# Minibinder mutants against a Corynebacterium serine hydrolase

The target was a serine hydrolase from Corynebacterium.

Target sequence: MQAASHLGTAGAAVGGPEGIVVAGLTEPTPAWSTIKVPIAVAALRADPSLSADAAAAITASDNDAAQRLYAVAGEAGTNAVLAELGLATGVNTAPLRPEFSTFGQTPLSVADEATLANTLACVSGAGEVLGLMGQVDPGQSYGLGTQGALFKGGWGPDDSGMYQVRQFGLLPRGDGTYVPVALTALPVDGTYETGQQMLSAMAQRLGERADSFAPAACQPAVG

Starting binder sequence: MYLVARVKDDSYAESAIEFFKKYFGMELVEEYRDDKGLYFVFRDKDNPDDLVIYFGDVKVEIR

Predicted structure:
């Protein structure tokens, strides 16, 4: 395959015992489907019978399932989970762009999402969701998914139709522990496909070096 | 592939270089400046393709 010169701009965050290290696109942007993770945790806390909807929302990024989970979790339940995860920002409830879900427009930075990854395993009720983050559908398993991560992606267009593509999750180390990471891409051609390529290139380099990074403060018991 | 990092404040240059060497395993191969900042070009030693990704501002933060 012939290489293209410029794919676009990116941001990255890696967590560790000294805190979160960030580079590039570091401003908050819409979480898109990554917000489904705290929503699913909150919903399962309130009603453990929602396992099928949680699976669809996390592994397939199913929007109808996410809406049903949010109907149970609500703003208050979701914000409680976000606070336990160490975030000051609550879920967006304003109809900023009415063609998209309100909760998907929650502004989260790559640092916020690395913080989510760093703490998720310590949050009560997160175990099922962490397991589902290891079972993401093959069609969405670009980027972190190519590296054996527990992860969730989100993607969507700006007002001009130009896509942002983002992922956060836990990269495996050789000793069975995990490193918290978050990635975001703004492809210059505005396409989802180029964003996938950008995330996969970055995730490969991070995955190859994961043993060199300090593990997350909280470690999942997935297995 | 190549990563191009810009820093607006020269005080972040050393940490930006360390970040891409440490986390991405990439080699610094070029440094230049324009009216928007100082730029560092990193290359993947093992990958021959010419794909380029830009990181606009690089800042090491501890939270």
């Amino acid at each position: 395959m012939q290489a293209a010169s410029h794919l676009g701009t990116a941001g990255a965050a890696v967590g560790g015992p000294e805190g979160i290290v960030v580079a590039g696109l570091t401003e908050p942007t819409p979480a898109w489907s990554t917000i489904k993770v705290p929503i699913a945790v909150a919903a399962l806390r309130a009603d453990p019978s929602l396992s099928a909807d949680a699976a669809a929302a996390i592994t397939a990024s199913d929007n109808d399932a996410a809406q049903r989970l949010y109907a149970v979790a609500g703003e208050a339940g979701t914000n409680a989970v976000l606070a336990e995860l160490g975030l000051a920002t609550g879920v967006n409830t304003a109809p900023l762009r009415p063609e998209f879900s309100t909760f998907g427009q929650t502004p989260l930075s790559v640092a916020d999402e690395a913080t989510l990854a760093n703490t998720l395993a310590c949050v009560s009720g997160a175990g099922e969701v962490l397991g589902l983050m290891g079972q993401v559908d093959p069609g969405q398993s670009y980027g972190l998914g190519t590296q054996g991560a527990l992860f969730k992606g989100g993607w969507g267009p700006d007002d001009s139709g130009m896509y942002q593509v983002r992922q956060f999750g836990l990269l495996p180390r050789g000793d069975g522990t995990y490193v918290p990471v978050a990635l975001t891409a703004l492809p210059v051609d505005g396409t989802y496909e180029t964003g996938q390529q950008m995330l996969s290139a970055m995730a490969q380099r991070l995955g190859e070096r994961a043993d060199s990074f300090a593990p997350a403060a909280c470690q999942p018991a997935v297995g | 592939m190549y990563l191009v990092a810009r820093v607006k404040d020269d005080s972040y240059a050393e940490s930006a270089i360390e970040f891409f060497k440490k986390y991405f395993g990439m080699e610094l191969v070029e440094e230049y400046r324009d009216d928007k900042g100082l730029y560092f070009v990193f290359r993947d030693k093992d990958n021959p393709d010419d794909l380029v990704i830009y990181f606009g501002d690089v800042k090491v933060e501890i939270r």

All structures and changes in binding described here were predicted by computer, and none was measured experimentally.

## 1. G25W

Predicted affinity fell with G25W, a swap in the loop after the binder's first helix. Gly25 had only grazed target Arg209. Trp25 packed against it and made a backbone hydrogen bond to target Arg205, but binder Phe55 and Val58 lost contact with target Ala23, and binder Val52 stopped packing on target Ser5. Fitting the bulky ring may have cost packing elsewhere. The starting design remained the current lead.

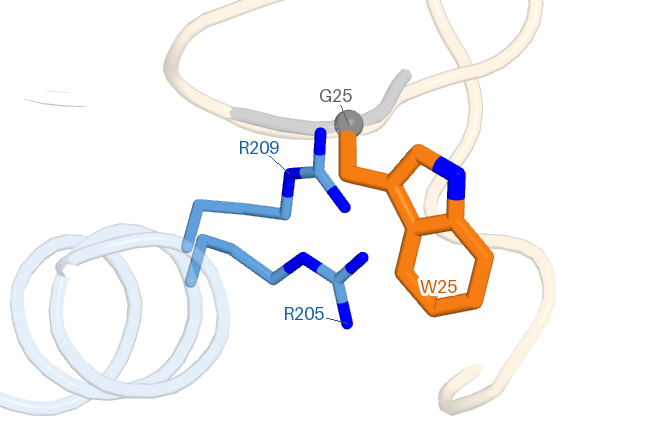
G25W, with the old residue in gray, the new one in orange and target Arg205 and Arg209 in blue. Each close-up shows one of several predicted models, with close polar atoms joined by dashes; the discussion ignores those that don't recur across predictions.

## 2. D44W

The loop swap D44W was strongly disfavored by the calculation. Binder Asp44 had formed a salt bridge with Arg205 on a target helix. Trp44 lay against the arginine but could not pair with its charge, and binder Met1 lost its own contact with that residue. The missing charge pair was the likely cause.

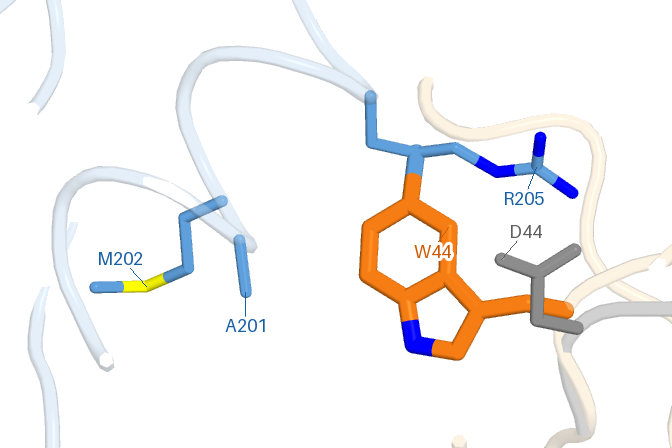
D44W beside target Ala201, Met202 and Arg205.

## 3. Y23M

Y23M, in the binder's helix, underperformed the current lead in silico. Tyr23 had rested on target Val14 and Phe213. Met23 kept Phe213 and reached target Ala12 and Leu206, but gave up Val14, while binder Phe55 and Val58 came away from target Ala23. A broad, rigid ring seemed to suit this hydrophobic patch better than a flexible chain.

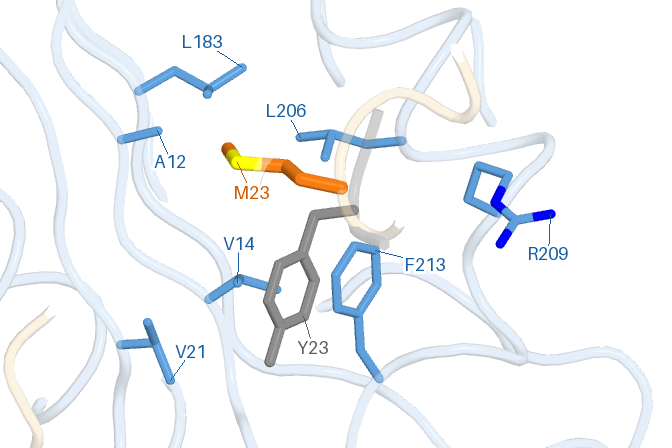
Y23M among target Ala12, Val14, Leu206 and Phe213.

## 4. Y23L/I53R/R63M

Predicted affinity decreased sharply for Y23L/I53R/R63M, which altered the binder's helix and its fourth and fifth strands. In the current lead, Tyr23 met target Val14 and Phe213, Ile53 met target Leu7 and Met198, and Arg63 formed a salt bridge with target Asp112. The mutant could not be placed reliably on the target, so its contacts were unknown. A charge at the hydrophobic position 53 was a plausible liability, but the swaps' effects could not be separated.

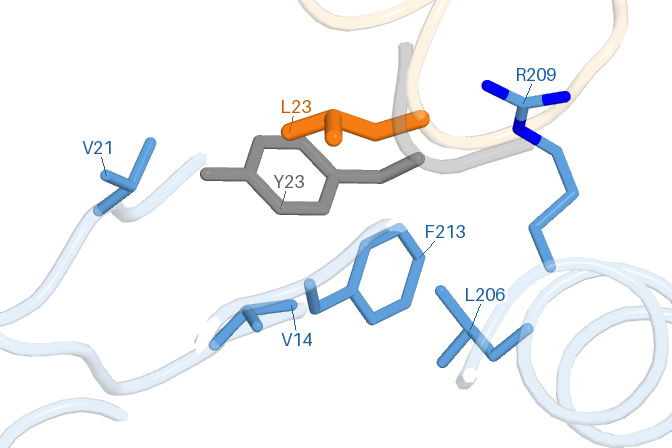
Y23L, superimposed on the earlier design's pose, near target Val14, Leu206 and Phe213.

## 5. K59P

K59P left predicted affinity essentially unchanged. Lys59, in the loop before the binder's fifth strand, had only brushed target Val22 and Ala23, and Pro59 stayed in marginal contact with Val22. The lysine apparently contributed little there. The swap was not kept.

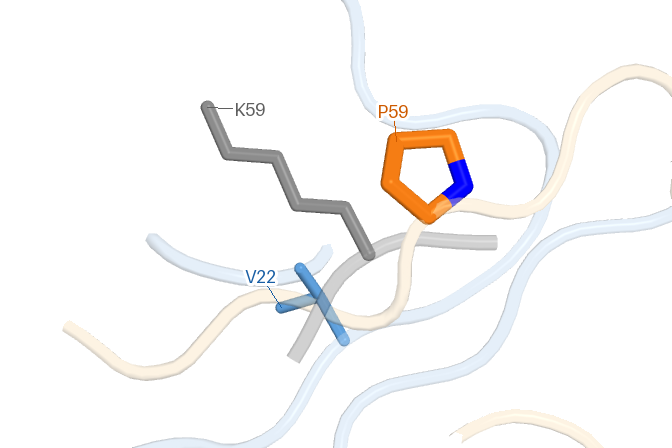
K59P next to target Val22.

## 6. I53W

I53W, on the binder's fourth strand, was computed to be highly unfavorable. Trp53 retained the isoleucine's contacts with target Leu7 and Met198 and added target Ala201 and Met202. However, binder Met1 lost its packing on target Ala201, as did binder Val52 on target Ser5. Although it touched more of the target, the indole was probably too large for a space that suited isoleucine.

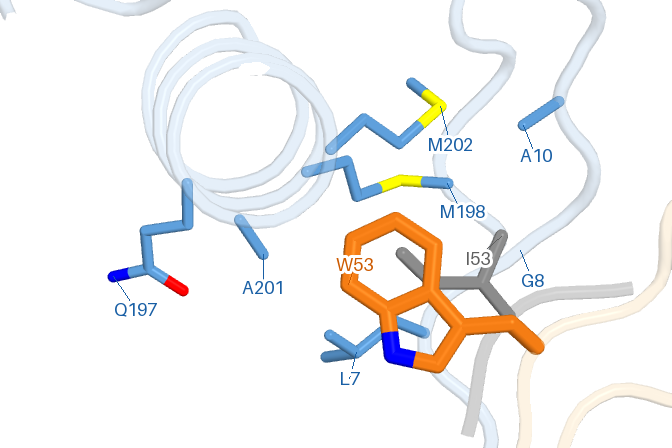
I53W among target Leu7, Met198, Ala201 and Met202.

## 7. Y54T/F55Q/K59E

The mutant Y54T/F55Q/K59E, spanning the fourth strand and the following loop, underperformed by a wide margin in silico. Binder Phe55 had covered target Ala10, Gly11, Ala12, Ala23, Gly24 and Met202, whereas Gln55 kept only Ala10 and Gly24. Binder Thr54 lost the tyrosine's packing on target Thr9 and its backbone pairing with target Ala10.

New hydrogen bonds linked Thr54 to target His6, Gln55 to the backbone of target Ala10, and Glu59 to target Thr26. These polar contacts apparently could not make up for the lost packing and strand pairing, though no swap could be blamed alone.

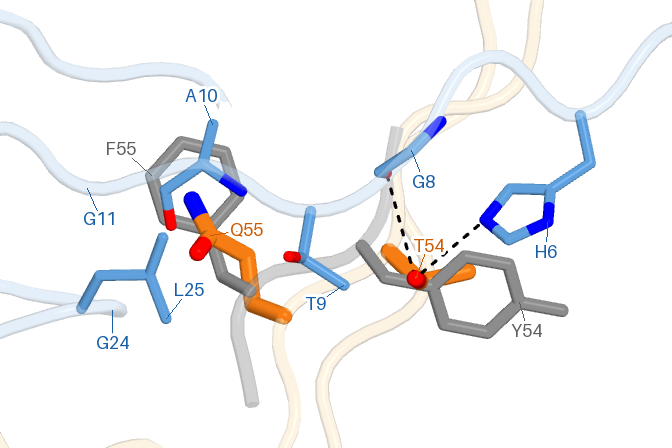
F55Q and Y54T with target His6, Thr9, Ala10 and Gly24.

## 8. Y23E

The calculation disfavored the helix swap Y23E. Glu23 still touched target Phe213 but no longer reached target Val14, and a new salt bridge from binder Asp46 to target Arg205 did not compensate. Methionine had also lost Val14, which suggested that the ring's coverage of this patch mattered, beyond any penalty for adding a charge.

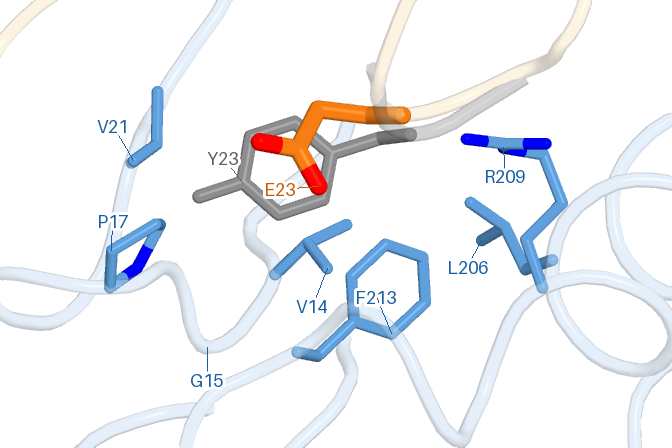
Y23E near target Val14, Arg209 and Phe213.

## 9. F20L

With F20L, also in the binder's helix, predicted affinity decreased. Neither Phe20 nor Leu20 made steady contact with the target, so the contacts did not explain the result. The phenylalanine may have supported the helix from within the binder.

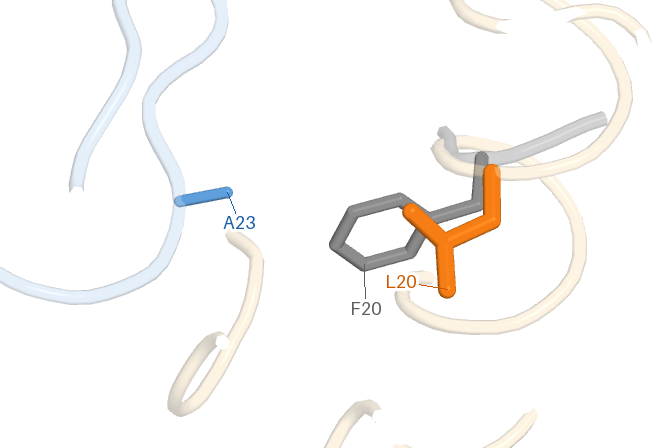
F20L with target Ala23.

## 10. F55L

Predicted affinity fell steeply with F55L on the fourth strand. Leu55 held on to target Ala10 and Gly24 but lost Gly11, Ala12, Ala23 and Met202, just as glutamine had. Binder Met1 also left target Arg205. Hydrophobicity alone therefore seemed insufficient: a surface made largely of alanine and glycine probably needed a wide, flat ring to cover it.

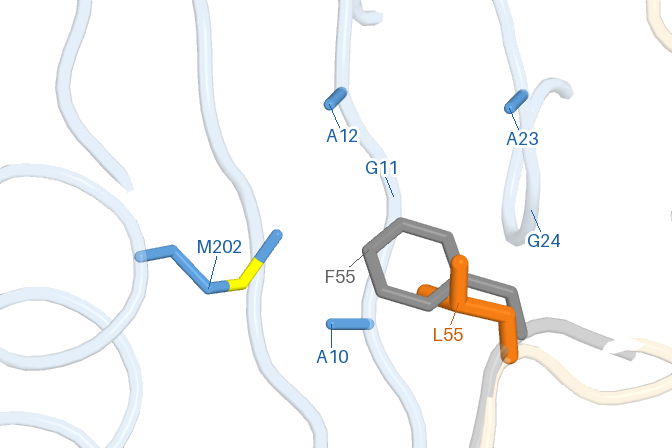
F55L against target Ala10, Gly11, Ala12, Ala23, Gly24 and Met202.

## 11. K45P

The loop mutant K45P outperformed the current lead in silico. Neither Lys45 nor Pro45 touched the target consistently. Elsewhere, binder Phe24 and Gly25 gained backbone hydrogen bonds to target Arg205 and Phe24 reached target Ala12, while binder Val52 and Val58 lost packing on target Ser5 and Ala23, respectively. Proline restricts the backbone and may have steadied the loop that carried binder Asp44. This mutant became the current lead.

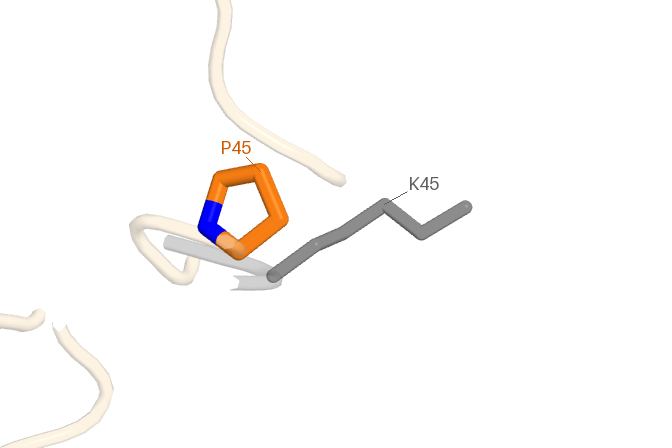
K45P, with no target residue near enough to be drawn.

## 12. L3I

Adding L3I, on the binder's first strand, was computed to be favorable. Position 3 had no lasting target contact before or after, and the only interface change was a lost contact between binder Val52 and target Ala4, which left the gain unexplained. Isoleucine's branching near the backbone generally suits strands and may have helped the fold. The current lead now carried L3I/K45P.

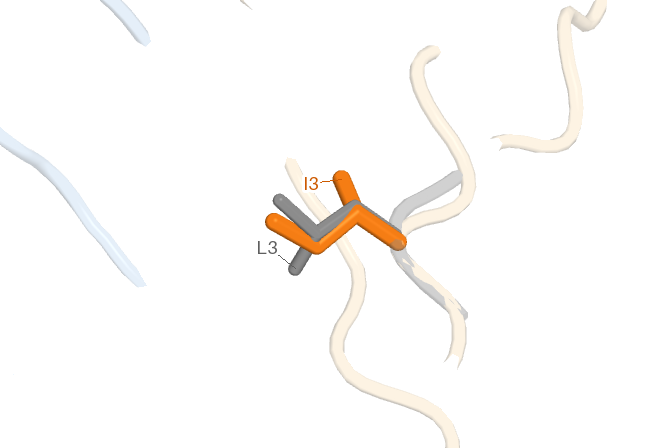
L3I, with no target residue in drawing range.

## 13. G25W

On the L3I/K45P background, G25W was again disfavored by the calculation. Gly25 already made a backbone hydrogen bond to target Arg205, which Trp25 preserved while adding packing on target Arg209. Binder Lys22 lost its backbone hydrogen bond to that same Arg209, and binder Ile53 lost target Leu7. In both backgrounds, bulk in this loop appeared to cost more than it added.

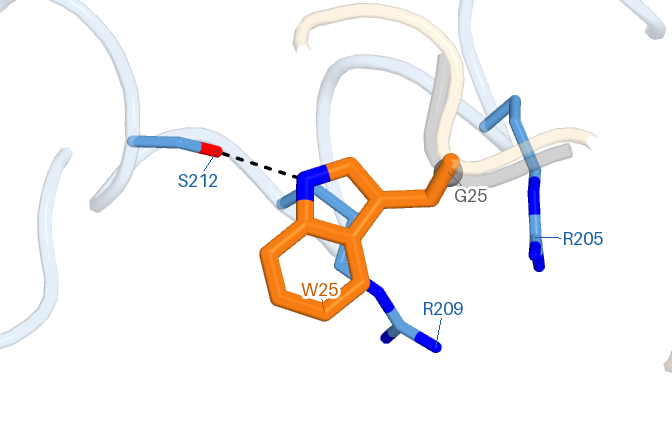
G25W beside target Arg205, Arg209 and Ser212.

## 14. D34T/Y54L/G56D

Predicted affinity rose with D34T/Y54L/G56D. On the fourth strand, Leu54 preserved the tyrosine's packing on target His6 and Thr9 and its backbone pairing with target Gly8 and Ala10, and it also reached target Ala3. Asp56 only skimmed the target, like the glycine before it, and position 34 on the second strand had no steady contact in either form.

Nearby, binder Tyr32 gained a hydrogen bond to the backbone of target Met1, binder Tyr39 met target Ala3, and binder Leu51 met target Ala201. Binder Val52 lost its backbone bond to target Ser5, and binder Ile53 left target Leu7. Closer engagement of the target's N-terminus may have explained the gain, but no single swap could be credited. All three were carried into the current lead.

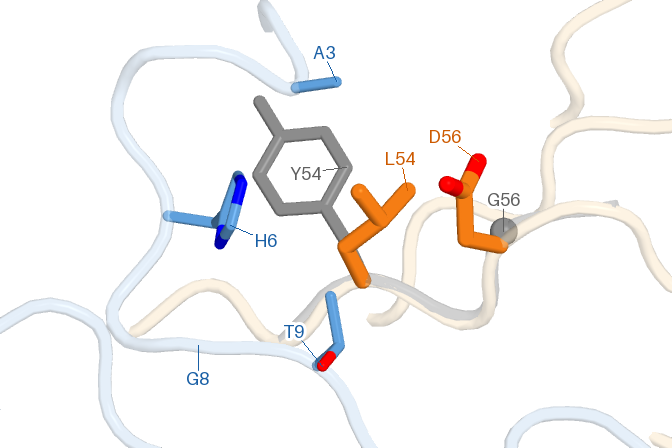
Y54L and G56D with target Ala3, His6, Gly8 and Thr9.

## 15. Y2F/F24E/L51R

Y2F/F24E/L51R was computed to be unfavorable. In the binder's helix, Phe24 had packed against target Ala12, Met202, Arg205 and Leu206, whereas Glu24 kept only the Leu206 contact and the backbone bond to Arg205. In the loop before the fourth strand, Arg51 retained target Leu7 but lost Gln197 and Ala201. On the first strand, Phe2 lacked the tyrosine's contact with target Met1. Placing charges against largely nonpolar surface was a likely cost, although the swaps were not tested separately.

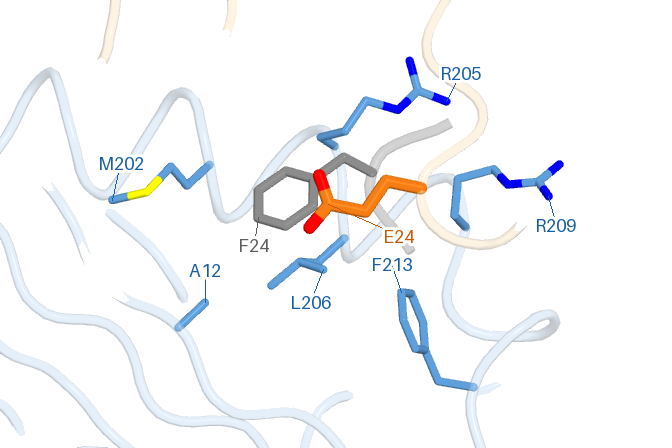
F24E among target Ala12, Met202, Arg205 and Leu206.

## 16. E30M/V52N/R63W

E30M/V52N/R63W brought a large decrease in predicted affinity. On the fifth strand, Arg63 had paired with the backbone of target Ile20 and packed against target Val22 and Ala111, and Trp63 did neither. On the fourth strand, Asn52 kept the backbone bond to target Leu7 but packed on that residue instead of target Met1 and His6. On the second strand, Met30 lost the glutamate's glancing contact with target Met1. The whole binder shifted, which made the loss hard to assign to any one swap.

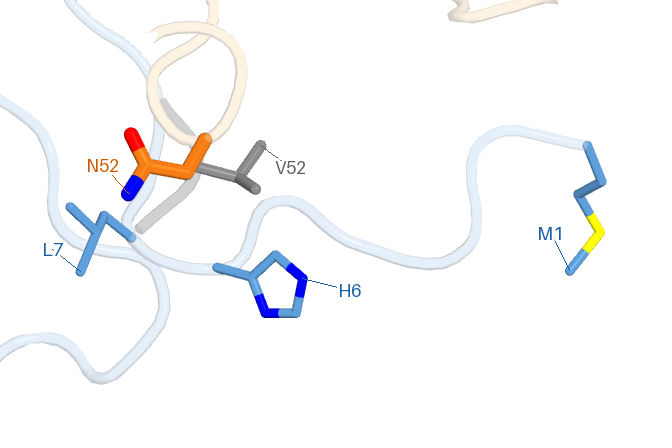
V52N near target Met1, His6 and Leu7.

## 17. V52L

V52L performed about as well as the current lead in silico. Leu52 kept the packing on target His6 and the backbone bond to target Leu7, lost target Met1, and gained a backbone bond to target Ser5. Binder Lys22 lost its backbone bond to target Ser212. With strand pairing intact, the position seemed to tolerate a slightly larger aliphatic side chain. Val52 was retained.

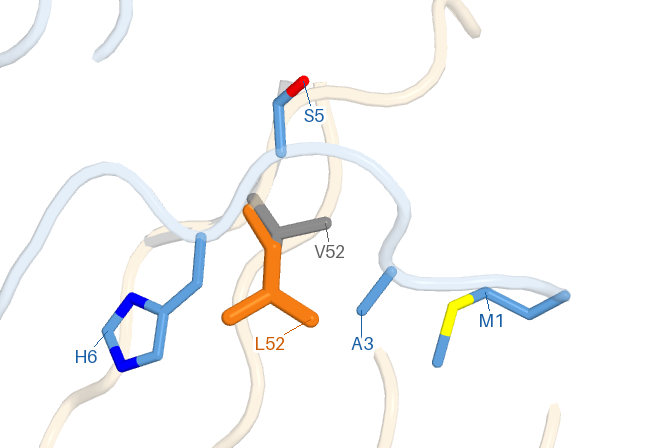
V52L with target Met1, Ala3, Ser5 and His6.

## 18. Y32V

The second-strand swap Y32V was computed to be roughly neutral. Val32 could not reproduce the tyrosine's hydrogen bond to the backbone of target Met1. Binder Tyr39, Leu51 and Leu54 also lost contact with target Ala3, Ala201 and His6, respectively. These contacts appeared dispensable, which cautioned against using them to explain the gain from D34T/Y54L/G56D. The current lead stayed unchanged.

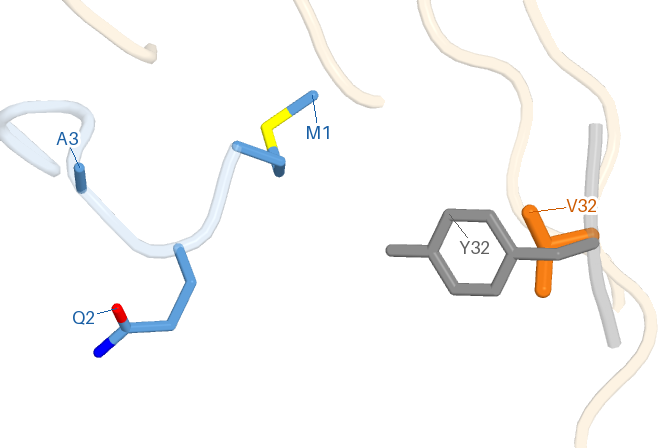
Y32V beside target Met1, Gln2 and Ala3.

## The top-ranked design and what the predictions favored

The best design in the series carried L3I/D34T/K45P/Y54L/G56D. It far outperformed the starting binder in silico, and its interface was predicted with confidence.

Final binder sequence: MYIVARVKDDSYAESAIEFFKKYFGMELVEEYRTDKGLYFVFRDPDNPDDLVILFDDVKVEIR

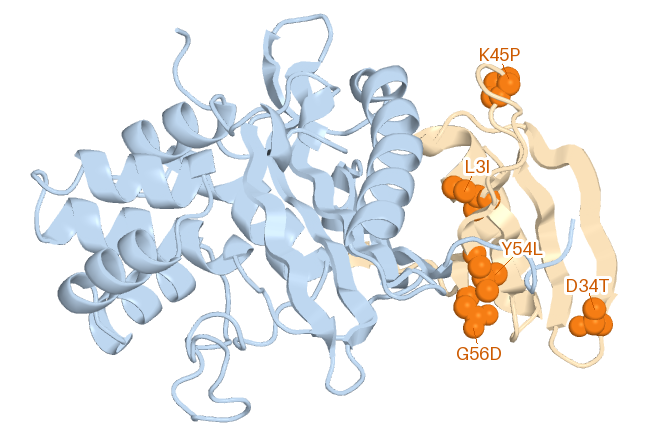
The final complex, with the target in pale blue, the binder in pale orange and side chains that differ from the start as orange spheres.

The predictions favored a binder whose fourth strand paired with the backbone of target Leu7, Gly8 and Ala10. Along that strand, they preferred a flat aromatic ring at position 55, over the target's alanine- and glycine-rich surface, and a medium-sized hydrophobic residue at 53, against target Met198 and Met202. Position 52 accepted valine or leucine, and either tyrosine or leucine at 54 preserved the pairing. The binder's fifth strand added backbone bonds to target Ile20 and Val22.

In the binder's helix, the favored residues were aromatic: Tyr23 against target Val14 and Phe213 and, on less direct evidence, Phe24 against target Ala12, Met202 and Leu206. In the loops, the calculation preferred a small Gly25 and an acidic Asp44 paired with target Arg205. It also favored binder Ile3, Phe20 and Pro45, perhaps as supports for the fold, while positions 32 and 59 tolerated the single swaps tried.

The predictions argued against tryptophan at binder positions 25, 44 and 53, even where it added contacts, and against removing the rings at 20, 23 and 55. Charges at 24, 51 and 53 and replacements for Arg63 also looked worth avoiding, although these appeared only in combined mutants.